A binder that meets the edge of a β-sheet has to satisfy exposed backbone hydrogen-bonding groups while also fitting the side chains around them. On this target, a toprim domain-containing protein from Alistipes, those side chains mix aromatic rings with positively charged lysines and arginines.

Target sequence: MQPLENPALLDYLMERGIGLDTAHVHCSEVHYRVADKFYFAVGFRNDAGGWDLRNRYFKGCTSKAPTTRRGDYPTCLVFEGFMNYLSYLTLKRNPTPPHNIAVLNSVTNLAKVVPFIASHEQVYAYLDNDEAGRKATTELKAACRNLSDQSVHYRPHNDLNDYLRSQRPVKEHRRSHGCKL

Starting minibinder, 75 residues: FRELELDLDIVEAIFDRYEKGRDNGMRMYFIVYPNGSVKIWLYDGDKLLWELEFEDKDTARRVLRHYERFLRRRQ

Folding the sequences together gives this model.
């Protein structure tokens, strides 16, 4: 793995509206070999020591685990995937917010990270506006002392990255939705 | 090489890895979803090695054709 440098990956991230300064802090360029050819993807390290991977063609992983950032904060932000996390950081213009972080990387990892999430005084959930995301939010509400579902702030978009992309400058007269993230 | 062409080679590499290890606990799952996306899993016993999802419909269709060709080769 190495710093994010590949122009195709940087172009992909910019097309998704992601701030490159944010991506450089949180992601790596992952290279792997198949026969005599090298492949690359945007990599996000997970708690199992593997990678969650994304490029223009696929998303995937080499191990099944969430990603946590464990500071000494009473708050935890919860994201469904790392593109949602990067979208949040881009919108906030702050690559290192003063909160603990839980990125599920897949809703199937929820059970593995619930003890960590539920230990916080306040939890903010940024999950998708689909059946799996709503189910995961409901499970978190049942486990947490105090959960605030943030998905209302990016409706009617399915996820936070869709919302971020809709905030790109377009010709004047476009209605904008205020971001309260 | 461009990232675009190389992504399909990873699919063939997964098929090859599965075929070479199928008698030694390698397991592969391949699912086509109603929305046209495709997912592949490769396990070594109970240990996940790769999980990949192809959401772009043109890419997913190409992946499916590679899988169908792979299945025919094994018969």
């Amino acid at each position: 793995m190495q710093p994010l440098e590949n122009p195709a990956l940087l172009d992909y991230l910019m097309e998704r509206g992601i701030g490159l300064d944010t991506a450089h802090v949180h992601c790596s360029e992952v290279h792997y070999r198949v026969a005599d050819k090298f492949y690359f993807a945007v990599g996000f390290r997970n708690d199992a020591g593997g990678w969650d991977l994304r490029n223009r063609y696929f998303k995937g992983c080499t191990s099944k685990a969430p990603t946590t950032r464990r500071g000494d904060y009473p708050t935890c932000l919860v994201f469904e995937g790392f593109m949602n996390y990067l979208s949040y950081l881009t919108l906030k213009r702050n690559p290192t917010p003063p909160h603990n972080i839980a990125v599920l990387n897949s809703v199937t990892n929820l059970a593995k990270v619930v003890p960590f999430i539920a230990s916080h005084e306040q939890v903010y959930a940024y999950l998708d506006n689909d059946e799996a995301g709503r189910k995961a939010t409901t499970e978190l509400k049942a486990a947490c002392r105090n959960l605030s579902d943030q998905s209302v702030h990016y409706r009617p978009h399915n996820d936070l990255n869709d919302y971020l992309r809709s905030q790109r400058p377009v010709k004047e007269h476009r209605r904008s939705h205020g971001c309260k993230l | 090489f461009r990232e675009l062409e190389l992504d399909l080679d990873i699919v063939e590499a997964i098929f090859d890895r599965y075929e070479k290890g199928r008698d030694n606990g390698m397991r592969m799952y391949f699912i086509v979803y109603p929305n046209g996306s495709v997912k592949i899993w490769l396990y070594d016993g109970d240990k996940l090695l790769w999980e990949l999802e192809f959401e772009d419909k043109d890419t997913a269709r190409r992946v499916l054709r590679h899988y169908e060709r792979f299945l025919r080769r094994r018969q």

Every structure and binding outcome here was computed, and nothing was measured experimentally.

In the starting model, the binder's third strand paired with the backbone of target Lys59 and Cys61, while its first helix lay against target Tyr32, Tyr39, Tyr57 and Phe58. Each variant was compared with the reference, meaning the best design up to that point.

## Variant 1: p.Trp50Leu

Binder Trp50, on the third strand, rested against target Tyr32, Leu53 and Thr62. Leucine was predicted to boost binding greatly, and this variant became the reference. Leu50 only grazed target Val34, Leu53, Cys61 and Thr62, but the helix contacts changed: binder Ile10 gained target Phe58 and binder Ala13 gained Tyr39, while binder Leu4 and Asp7 lost Tyr57 and Phe58, respectively. A smaller hydrophobic side chain may have let strand and helix settle better together.

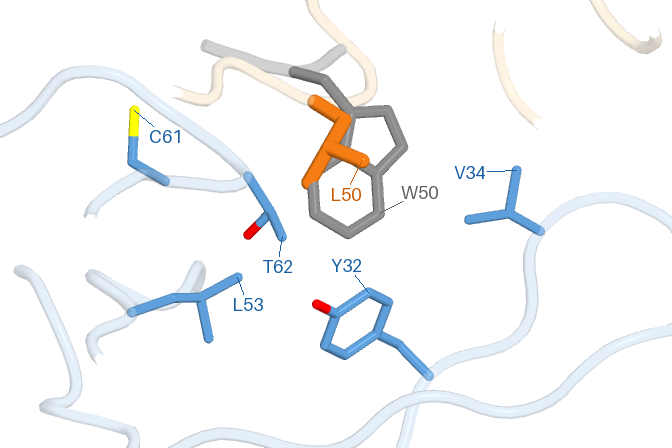
The p.Trp50Leu substitution, with the old side chain in gray, the new one in orange, and target Tyr32, Val34, Leu53, Cys61 and Thr62 in blue. In every panel, a dashed line is a polar contact in that particular model; the discussion ignores those that don't recur across predictions.

## Variant 2: p.Leu52Trp

Further along that strand, binder Leu52 touched target Phe58. Tryptophan was strongly disfavored by the calculation. No reliable bound arrangement emerged, perhaps because the indole ring was too large for the space.

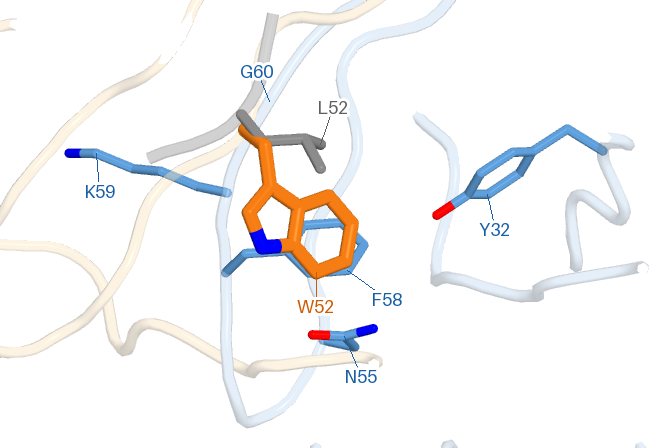
The p.Leu52Trp variant laid onto the reference pose, near target Tyr32, Asn55 and Phe58.

## Variant 3: p.Leu48Asn

Binder Leu48, also on the third strand, lay against target Ser63 and Lys64. With asparagine there, the design came out far behind in the prediction. Asn48 lost both contacts and merely brushed target Cys61 and Thr62. A polar amide probably could not replace leucine's packing against the hydrocarbon part of the lysine.

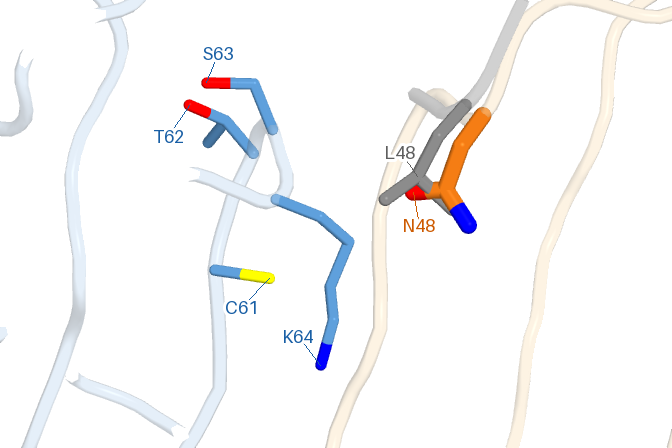
The p.Leu48Asn substitution beside target Cys61, Thr62, Ser63 and Lys64.

## Variant 4: p.Leu4Arg

In the reference, Leu4 on the binder's first helix had no lasting contact with the target. Arginine was predicted to be neutral. It found no partner either, so its charge presumably stayed in solvent.

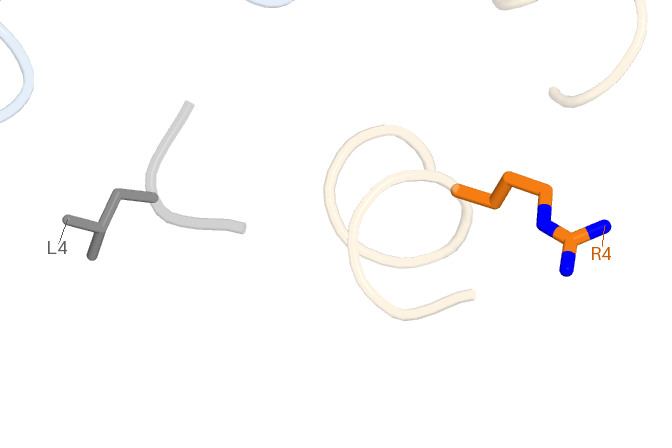
The p.Leu4Arg substitution, with the old binder laid onto the new pose and no target residue close enough to draw.

## Variant 5: p.Asp58Glu

Asp58, on the binder's second helix, did not engage the target. Lengthening it to glutamate was predicted to be harmless, without benefit. Glu58 also stayed clear, and a new contact between binder Glu3 and target Phe40 brought no evident advantage.

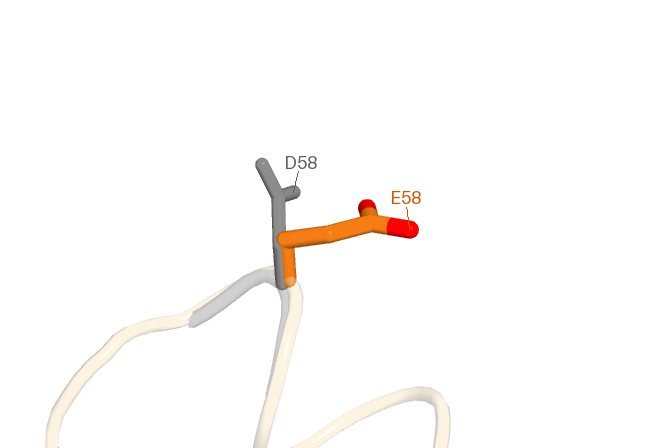
The p.Asp58Glu substitution, with no target residue close enough to draw.

## Variant 6: p.Ala13Tyr

Binder Ala13, on the first helix, sat against target Val34 and Tyr39. Tyrosine was predicted to diminish binding. It kept only the Val34 contact, and binder Ile10 lost target Tyr32, which suggests that the large ring disturbed a close fit allowed by alanine's methyl group.

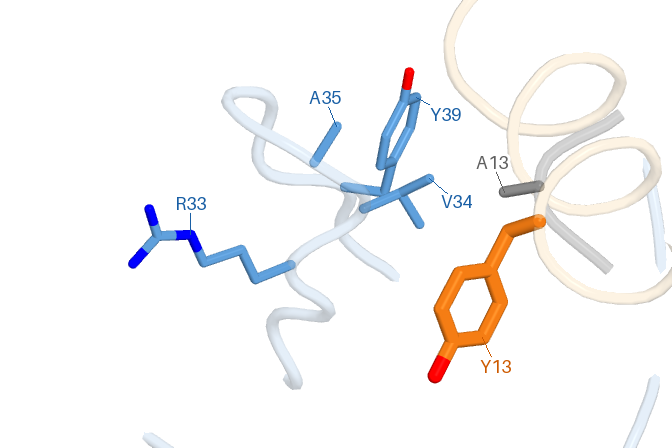
The p.Ala13Tyr substitution near target Arg33, Val34, Ala35 and Tyr39.

## Variant 7: p.Arg2Glu

Binder Arg2, at the start of the first helix, had no stable target partner. Reversing its charge left the prediction essentially unchanged. Glu2 was equally unengaged, and apparently too remote to profit from the target's basic residues.

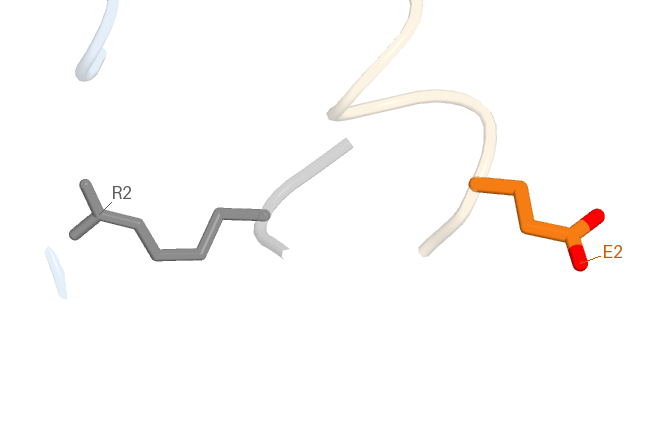
The p.Arg2Glu substitution, with the old binder laid onto the new pose and no target residue in drawing range.

## Variant 8: p.Leu6Val

Leu6 on the binder's first helix only skimmed target Tyr57. Valine came out about level in the prediction. The shorter side chain made no persistent contact, implying that the original touch had contributed little.

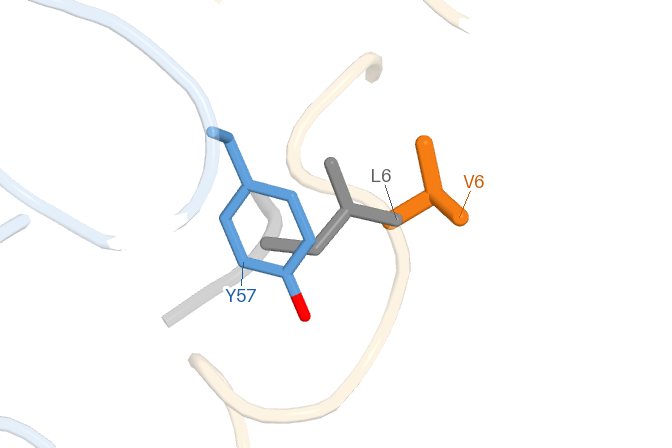
The p.Leu6Val substitution near target Tyr57.

## Variant 9: p.Glu51Asp

Binder Glu51, on the third strand, shared a backbone hydrogen bond with target Cys61, formed a salt bridge with Lys64 and lay against both. Aspartate was predicted to be highly deleterious. It retained everything except the packing against Lys64. Being one methylene shorter may have cost it both packing and good salt-bridge geometry, although so small a contact change does not fully explain the result.

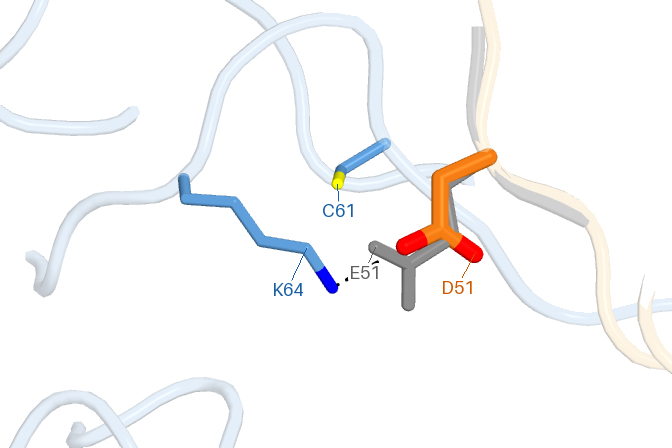
The p.Glu51Asp substitution with target Cys61 and Lys64.

## Variant 10: p.Phe54Trp

At the end of the third strand, binder Phe54 met target Phe58. The calculation neither favored nor disfavored tryptophan, so the reference still carried only p.Trp50Leu. Trp54 kept the Phe58 contact, and binder Asp9 gained packing against target Lys37. Either aromatic ring seemed to serve here.

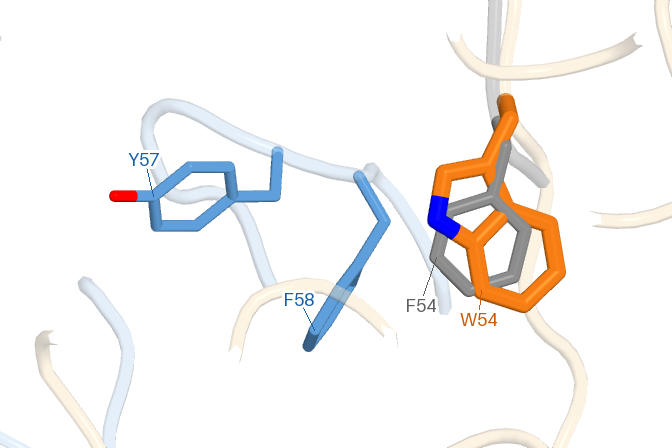
The p.Phe54Trp substitution beside target Tyr57 and Phe58.

## Variant 11: p.Asp7Val

Binder Asp7, on the first helix, had hydrogen-bonded to target Asn55 in the starting model but had no regular partner in the reference. Valine was predicted to be helpful and was carried forward. Val7 nestled against target Tyr57 and Phe58, where a nonpolar group plausibly fitted better than a carboxylate, which is costly to strip of water.

Binder Leu4 also regained target Tyr57, and binder Ile10 exchanged Phe58 for Lys37 and Phe38. Meanwhile, binder Asp9 lost its salt bridge to target Lys37 and its backbone hydrogen bond to Tyr39.

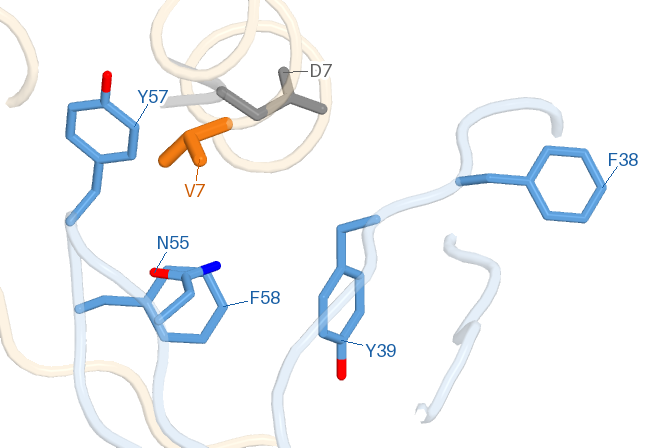
The p.Asp7Val substitution near target Tyr39, Asn55, Tyr57 and Phe58.

## Variant 12: p.Leu50Arg

Binder Leu50 lightly touched target Val34, Leu53, Cys61 and Thr62. Arginine was predicted to be very harmful. The complex could not be modelled with confidence, possibly because a long, charged side chain was a poor match for this largely nonpolar patch.

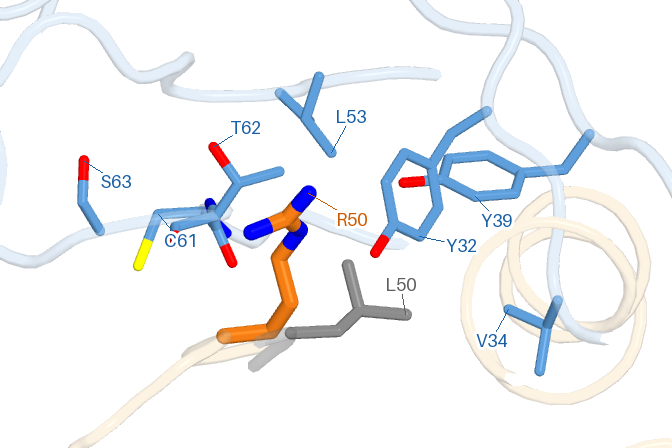
The p.Leu50Arg variant laid onto the reference pose, near target Tyr32, Val34, Leu53 and Cys61.

## Variant 13: p.Leu48Asp

Binder Leu48 still leaned on target Ser63 and Lys64. The aspartate variant came out behind in the prediction. Asp48 held no contact despite the nearby lysine. As with asparagine, the likely cost was the loss of nonpolar packing.

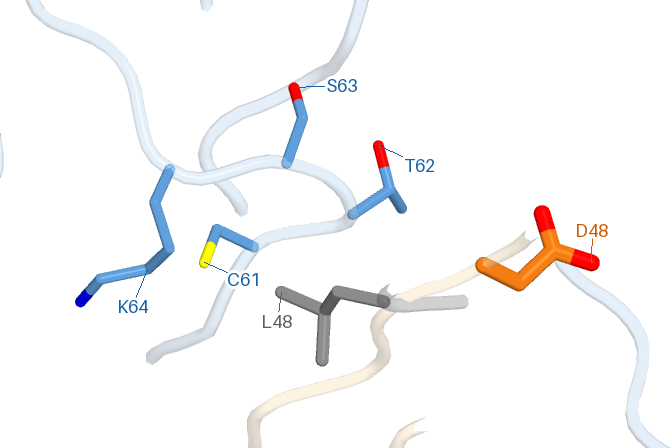
The p.Leu48Asp substitution beside target Cys61, Thr62, Ser63 and Lys64.

## Variant 14: p.Ile10Glu

From the first helix, binder Ile10 contacted target Val34, Lys37, Phe38 and Tyr39. Glutamate was favored by the calculation and entered the reference. Glu10 hydrogen-bonded to target Tyr32 and lay along Tyr32, Tyr39 and Phe58. Binder Asp9 recovered its salt bridge to target Lys37 and its hydrogen bonds to Tyr39, while binder Ala13 lost a contact with Lys37. Glutamate may suit this spot because its methylenes can touch the rings while its carboxylate accepts a hydrogen bond from a tyrosine hydroxyl.

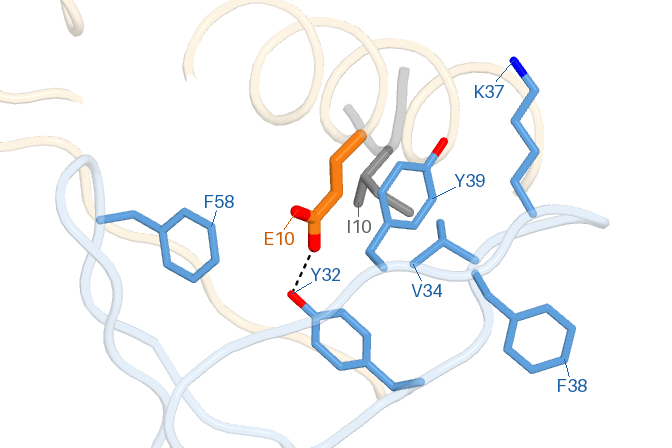
The p.Ile10Glu substitution among target Tyr32, Val34, Lys37, Phe38, Tyr39 and Phe58.

## Variant 15: p.Asp9Leu

Binder Asp9 now tied the first helix to target Lys37 and Tyr39. Leucine was predicted to diminish binding sharply. No dependable pose was found, probably because a hydrocarbon side chain can supply neither a salt bridge nor a hydrogen bond.

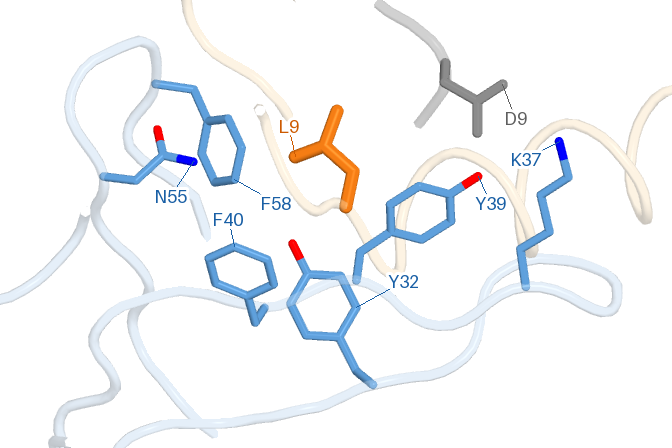
The p.Asp9Leu variant laid onto the reference pose, near target Lys37, Tyr39 and Phe40.

## Variant 16: p.Trp41Glu

Trp41, on the binder's second strand, made no sustained contact with the target. Glutamate was predicted to be beneficial and was kept. Glu41 made none either, and binder Arg17 lost its contact with target Ala35, so the contacts do not explain the gain.

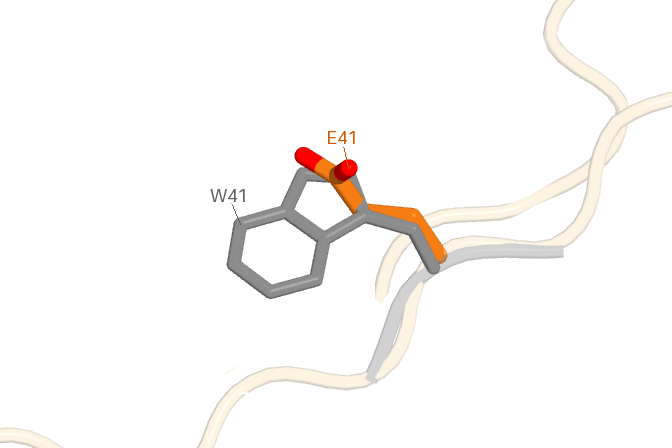
The p.Trp41Glu substitution, with no target residue close enough to draw.

## Variant 17: p.Asp16Trp

Binder Asp16, on the first helix, touched Ala35 in a target loop. Tryptophan came out far behind in the prediction. Trp16 found no stable partner and the pose shifted: binder Glu3 lost its salt bridge to target Arg56, and binder Glu3 and Leu4 both left Tyr57. The added bulk may have displaced the helix.

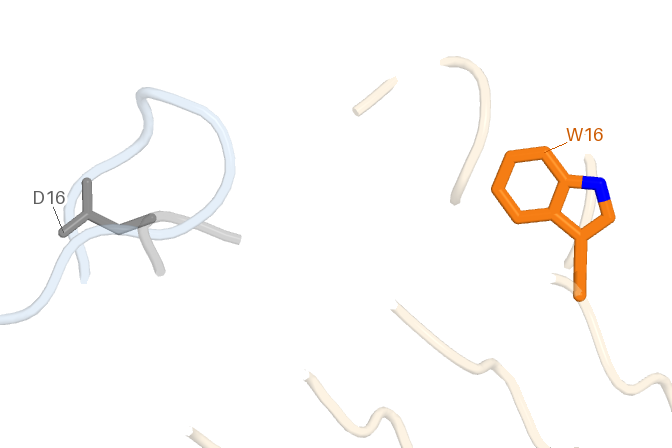
The p.Asp16Trp substitution, with the old binder laid onto the new pose and no target residue near enough to show.

## The resulting design

The best design combined p.Trp50Leu, p.Asp7Val, p.Ile10Glu and p.Trp41Glu. It came out far ahead of the start in the prediction, with a confidently modelled interface.

Final sequence: FRELELVLDEVEAIFDRYEKGRDNGMRMYFIVYPNGSVKIELYDGDKLLLELEFEDKDTARRVLRHYERFLRRRQ

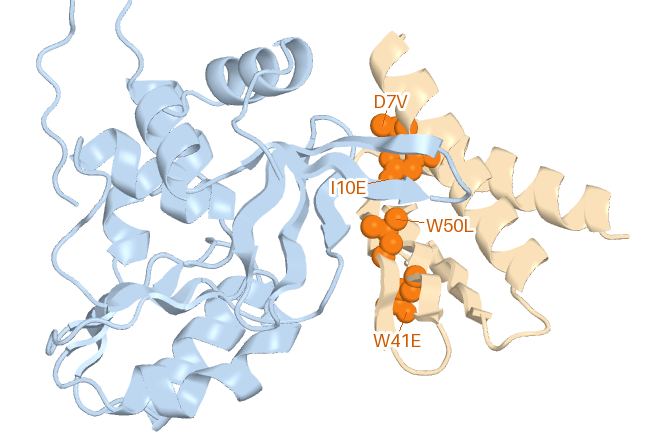
The whole final complex, with the target in pale blue, the binder in pale orange and the side chains that differ from the start as orange spheres.

Along the binder's third strand, the predictions favored backbone pairing of Glu51 and Glu53 with target Cys61 and Lys59, supported by salt bridges from binder Glu51 and loop residue Glu55 to target Lys64 and Lys59. They preferred glutamate to aspartate at binder position 51 and leucine at 48, 50 and 52, and accepted either phenylalanine or tryptophan at 54.

On the first helix, they favored nonpolar valine at position 7 against target Tyr57 and Phe58, aspartate at 9 for target Lys37 and Tyr39, and glutamate at 10 for target Tyr32. Substitutions at binder positions 2, 4, 6 and 58 mattered little, while glutamate at 41 was preferred for no clear reason. The choices to avoid, by these predictions, were large aromatic rings at binder positions 13, 16, 50 and 52, short polar side chains at 48, arginine at 50 and a hydrophobic replacement for Asp9.